Nanobody design against a Pseudoalteromonas DUF4019 protein

Our target was a DUF4019 domain-containing protein, or possibly one domain of it, from an unclassified Pseudoalteromonas. Its binding site combined helices, strands and loops, with hydrophobic side chains among polar and charged ones. All structures here were modeled, so take every effect on binding as a prediction, not a measurement.

The target sequence: MKKQCVLLVFMVFATFNLQANEEQTAATQWLALVDSGDYSLSWQHSGTFFKENVSQDLWVSKLGEVRNPLGDVKSRQQLNRKTFDSLPQLPKGEYVLLQFNTDFANRSESTETVTLKKSDQKWLVIGYFIQ

The starting nanobody, 123 residues long: QVQLVESGGGLVQAGGSLRLSCAASGALFYFHQMTWFRQAPGKEREFVAAVIVLDGSTTYLPSVKGRFTISRDNAKNTVYLQMSSLKPEDTAVYYCGGTLLGPSIRAEDYDYWGQGTQVTVSS

Structure prediction before any mutation:
């Protein structure tokens, strides 16, 4: 009885953490491609709506122009998480916006914004901004 | 690739009004910021007004603040510039631009441009 109650409580907390980690994990895996300079792969691993609206060649060129001068990531901490069930001109669905406070070798306290959409049970990046 | 098309330009007397439109062929959401620039003959493109697509916040060139209003209609993939109290010095080709990665007031940071629409303000 007590062991089963402890297990149930643990399973509830684990489920709660697992759901919160899925979009964060997808974002950090995608960011790792950007951080390593694999800009073509970051485009290839993005969501369909992003790929339909942004050419791969432009994306690779623009990310290089922005990320190369910044240098390596020194730290990245999540600041914010917002959920949406719709975004303008995009299908109704599951959307998450994550913001990070990121220190690069050559610039501190930058804000990275990553937007994800859930498609076919997977979270895919559909937007990335640095400011 | 998304295309931008401006419209609504024309000839107007000083003190008059015009509304410019910028229609996008795809969703505005993937742009961070949409921006109006203008270019008078022999001059570089000048920042006029910007709107952040996600939250609708706006920034204006000081000389147009209070006379011009930028807005967006995300459902129609369209950005507007409502211009009032027009002056001869507002005469220019007006361009719509979009940024992918962050805010900018510099024209060289924009890779998406429309063809422009002429605004002529007569005295």

Numbering runs sequentially along each chain, not by an antibody scheme. At the start, the binder's CDR1 lay against target residues including N53, V54, L90, I126 and F129, while its framework reached P88 and Q89. CDR3 covered the target's helical stretch from L58 to V66, and binder L101 made a backbone hydrogen bond with target I130. Every substitution was made in the binder and compared with the best design so far, which I'll call the reference.

1. F31L, in CDR1, improved predicted affinity for the target. The phenylalanine had only grazed target F129, and the leucine made no lasting contact. The contacts didn't explain the gain, though a smaller hydrophobic side chain may have been easier to accommodate. This variant became the reference.

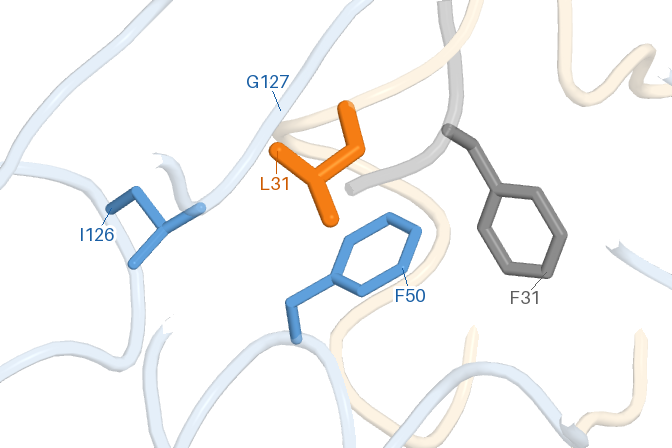
F31L near target F50, I126 and G127, with the old side chain in gray, the new one in orange and target residues in blue. Here and below, any dashes link polar atoms that lie close in one sampled model; the text goes by what most predictions agree on, which may be fewer bonds.

2. Per the model, F29G probably impaired recognition of the target. In the reference, this CDR1 phenylalanine brushed target P88; with glycine, the binder could not be placed reliably. Glycine removes the ring and loosens the backbone, and either might have unsettled the loop.

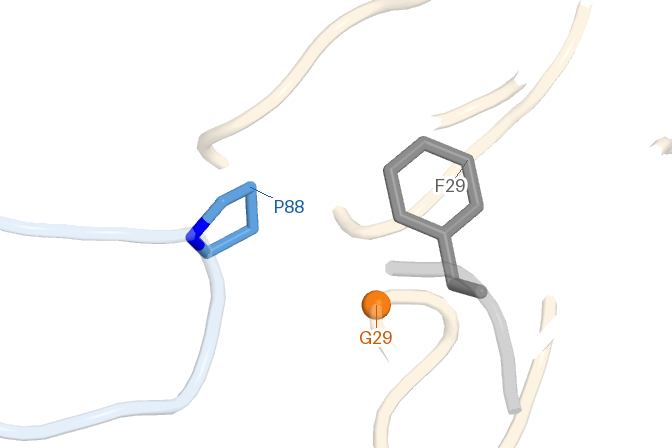
F29G beside target P88, with the variant laid onto the earlier design's pose.

3. With T99I, in CDR3, predicted affinity rose sharply. Threonine and isoleucine both made only glancing contact with target K62, so the direct contacts offered no explanation. Elsewhere, binder F29 gained packing against target L90, which suggested an indirect effect on how the loops sat. The reference now carried F31L+T99I.

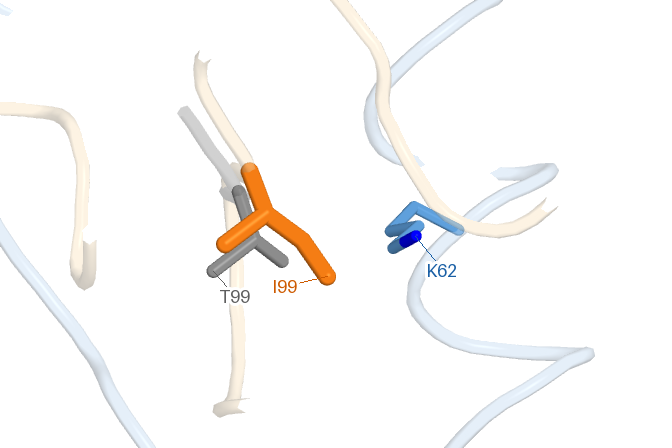
T99I beside target K62.

4. D111L, in CDR3, was expected to weaken binding greatly. The aspartate had packed against target L58 and K62 and formed a salt bridge with that lysine. Leucine kept the packing but could not pair with the charge. Binder D109 also lost its backbone hydrogen bond to K62, and binder L100 lost contact with L58 and K62, although binder Y30 gained target I126. I'd infer that the salt bridge helped hold CDR3 in place.

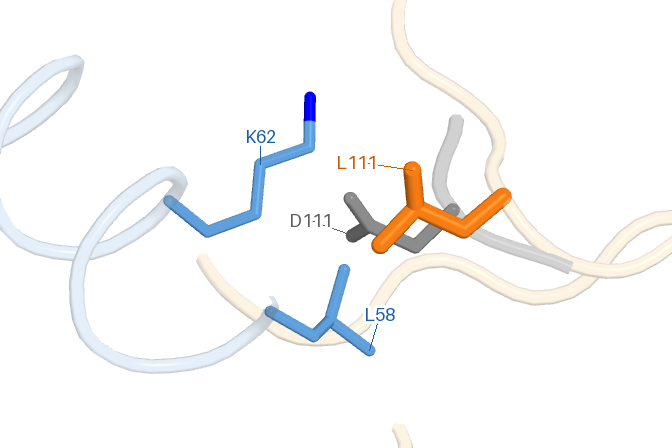
D111L with target L58 and K62.

5. In the I99N variant, modeled binding was about as strong as in the reference. Where isoleucine had skimmed target K62, asparagine formed a hydrogen bond to it. So position 99 apparently did not need to be hydrophobic, but the new bond brought no net gain, and isoleucine stayed.

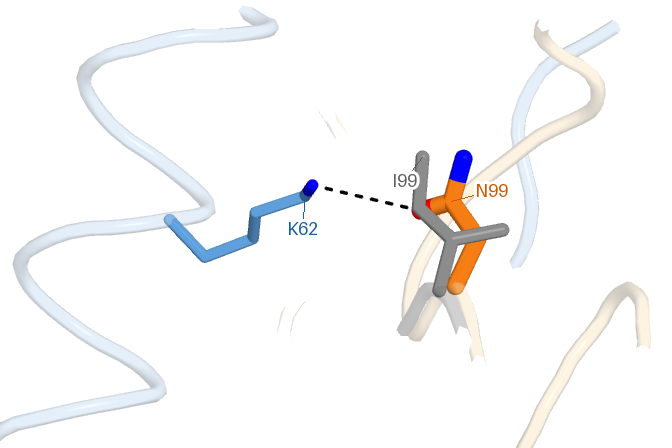
I99N next to target K62.

6. L100N, in CDR3, greatly weakened predicted affinity. The leucine had nestled against target V54, L58, W59 and K62, a largely nonpolar patch if you include the lysine's carbon chain. With asparagine, the model found no dependable binding arrangement. A polar amide, though similar in size, was presumably a poor match for that surface.

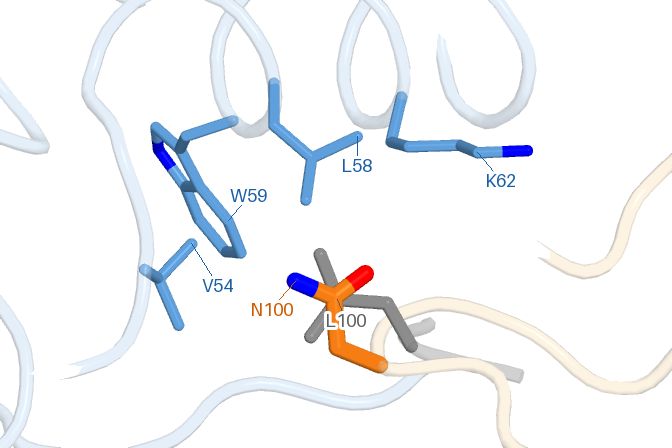
L100N with target V54, L58, W59 and K62.

7. According to the model, I99G probably impaired recognition. The light touch on target K62 disappeared, as did the backbone hydrogen bond between binder L101 and target I130, while binder N74 gained a backbone hydrogen bond to target Q89. Without a side chain at 99, CDR3 may have become too flexible.

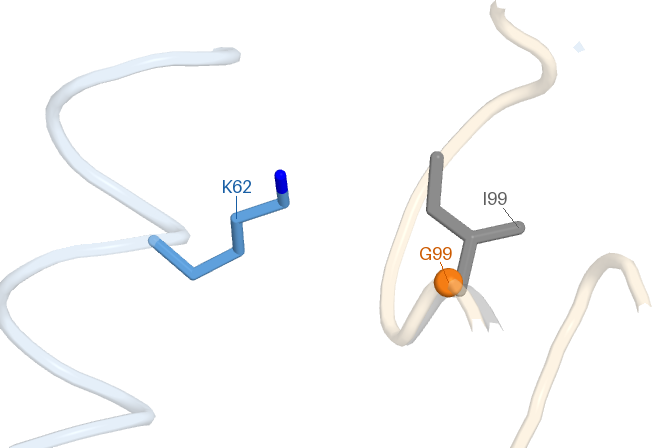
I99G near target K62.

8. With I99Y, computed affinity fell steeply. Tyrosine grazed target K62, as isoleucine had, and just reached V66 as well. Those contacts didn't account for the drop; perhaps the ring was too bulky for the base of the loop. Size alone could not be the rule, since isoleucine and asparagine had both outperformed the compact threonine.

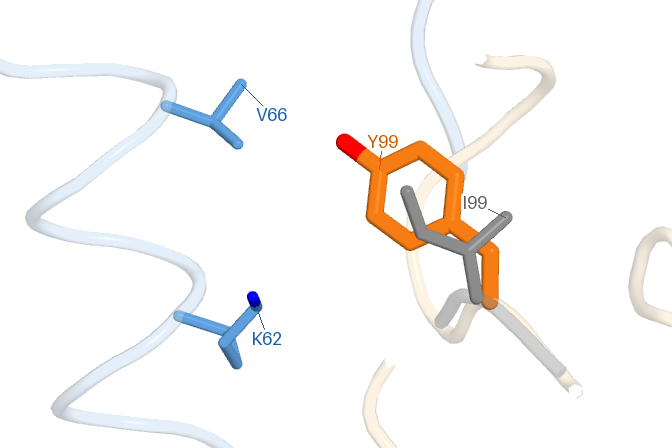
I99Y with target K62 and V66.

9. The prediction for Y30S, in CDR1, was weaker binding. Tyrosine had packed against target N53 and V54, whereas serine made only faint contacts with F50, V54, I126 and F129. Binder A27 picked up target N53, but binder L101 lost its backbone bond to target I130. Serine may have been too short to make a firm contact of its own.

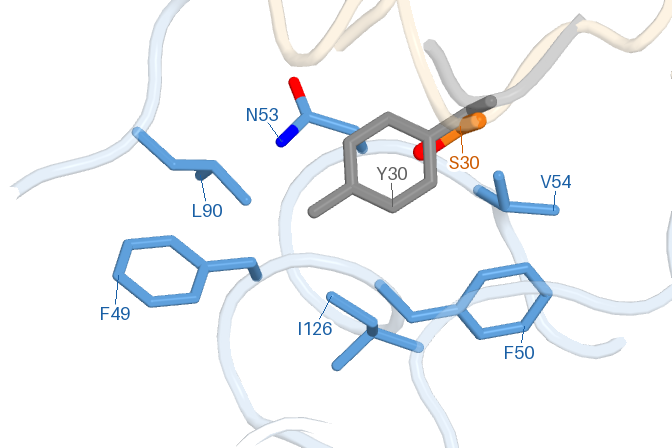
Y30S among target F49, F50, N53, V54, L90 and I126.

10. In the L31R variant, modeled binding was weaker than in the reference. Leucine lay lightly against target F129 in that reference, arginine brushed I126 and F129, and the whole binder shifted. Binder A24 and G26 gained backbone hydrogen bonds to target Q89, and A27 met target L90. Meanwhile, binder F29 left target L90 and I126, and binder Y30 left target N53. A long, charged side chain probably sat poorly beside this hydrophobic surface.

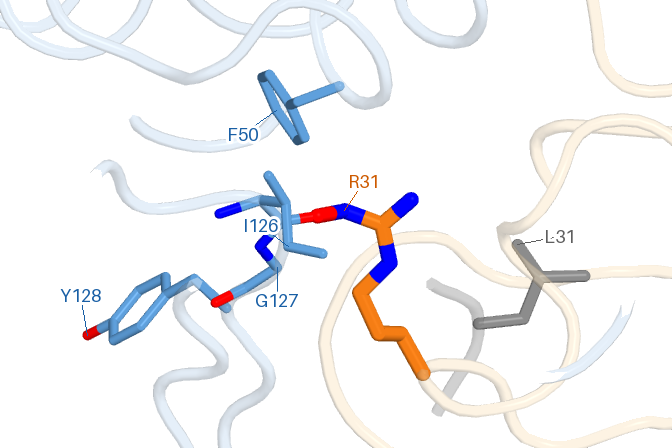
L31R near target F50, I126, G127 and Y128, with the old binder laid onto the new pose.

11. L100F reduced predicted affinity by a large margin. Phenylalanine packed against the same target residues as leucine, V54, L58, W59 and K62, but binder L101 lost its backbone bond to target I130. Hydrophobicity was apparently not enough, and the larger ring may have pushed the neighboring backbone out of line.

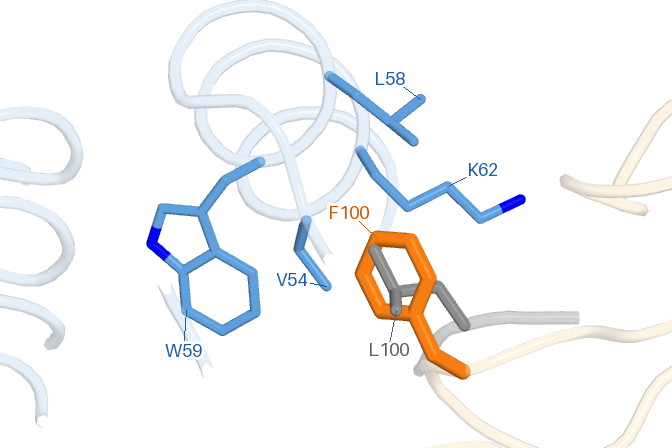
L100F against target V54, L58, W59 and K62.

12. Per the model, L100T probably impaired recognition severely. Threonine kept target V54 and W59 but lost L58 and K62, and the L101 backbone bond to target I130 broke again. Binder L54 and L101 gained packing on target F129, and binder N74 bonded to target Q89, without making up the loss. Threonine seemed too short and polar to replace leucine.

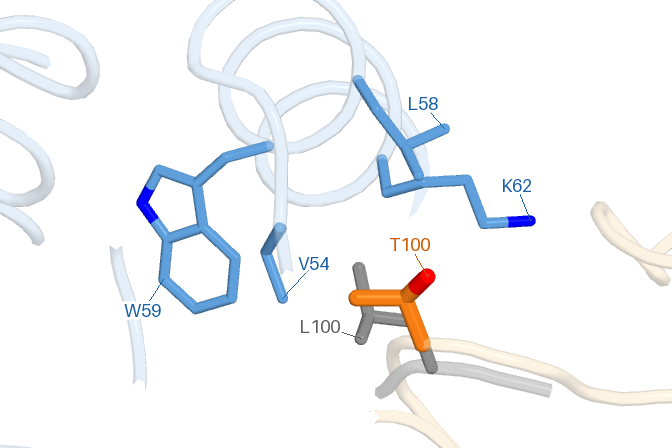
L100T with target V54, L58, W59 and K62.

13. With Y30E, predicted affinity stayed about where it was. Glutamate gave up tyrosine's packing on target N53 and V54 and rested against P88 instead, while binder L100 lost target W59. An aromatic ring was therefore apparently dispensable, perhaps because glutamate, unlike serine, could reach another firm contact. The reference kept tyrosine.

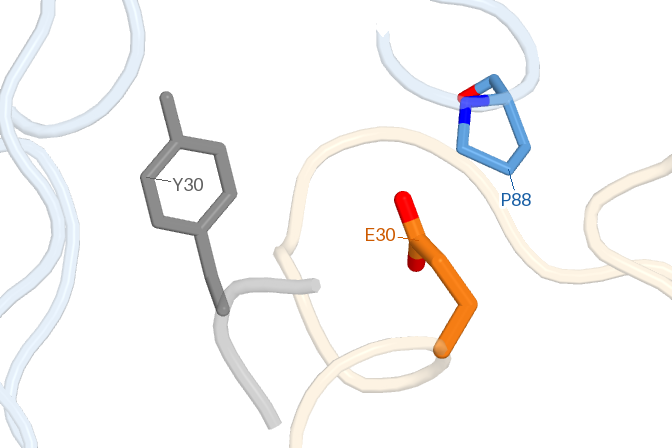
Y30E beside target P88, with the old binder laid onto the new pose.

14. L100D was expected to weaken binding drastically. Leucine's packing on target V54, L58, W59 and K62 gave way to a complex that could not be modeled with confidence. Even with a lysine nearby, burying a carboxylate against this patch was probably too costly.

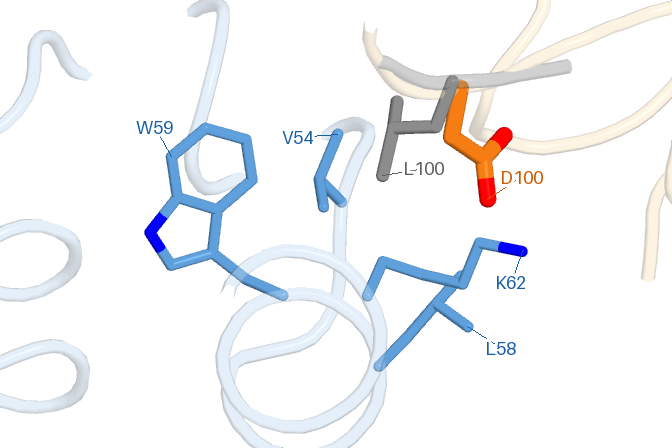
L100D near target V54, L58, W59 and K62.

15. In the I105V variant, modeled binding was stronger than in the reference. Neither side chain at this CDR3 position touched the target consistently. Binder N74 gained its backbone bond to target Q89, and binder L100 lost target W59. That bond had also appeared in weaker variants, so the contacts left the gain unexplained. The valine was kept.

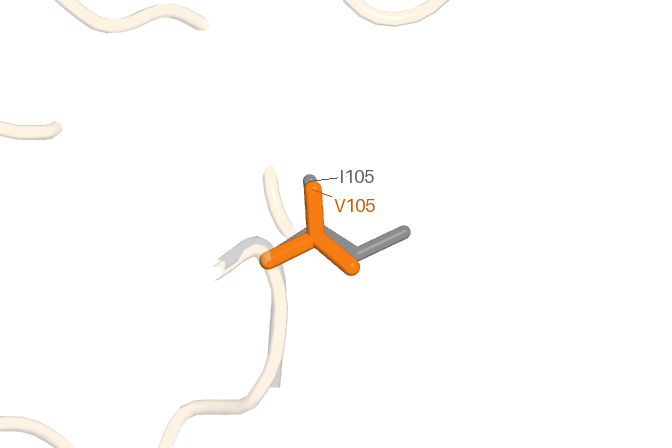
I105V, with no target residue close enough to be drawn.

The best design overall was F31L+T99I+I105V, with a confidently modeled interface and predicted binding far stronger than at the start.

Its sequence: QVQLVESGGGLVQAGGSLRLSCAASGALFYLHQMTWFRQAPGKEREFVAAVIVLDGSTTYLPSVKGRFTISRDNAKNTVYLQMSSLKPEDTAVYYCGGILLGPSVRAEDYDYWGQGTQVTVSS

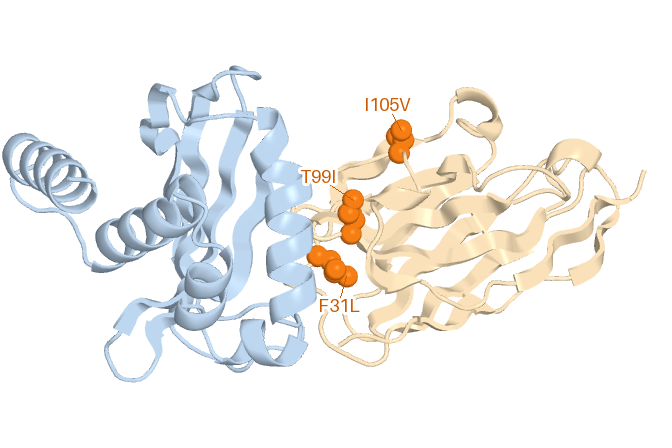
The whole final complex, with the target in pale blue, the binder in pale orange and side chains that differ from the start as orange spheres.

So what did this target want? The predictions favored leucine at binder position 100, against target V54, L58 and K62, and aspartate at 111, pairing with K62. Binder L101 was never substituted, but it packed against target W59, L63, V66 and Y128, and every variant seen to lose its backbone bond to I130 fared worse. In CDR1, the models favored phenylalanine at 29, finally against target F49, L90 and I126, and either tyrosine or glutamate at 30.

The gains came from positions with little direct contact: leucine at 31, isoleucine at 99, where asparagine did about as well, and valine at 105. The predictions argued against glycine at 29 or 99, serine at 30, arginine at 31, tyrosine at 99, losing the charge at 111, and polar, charged or aromatic replacements at 100.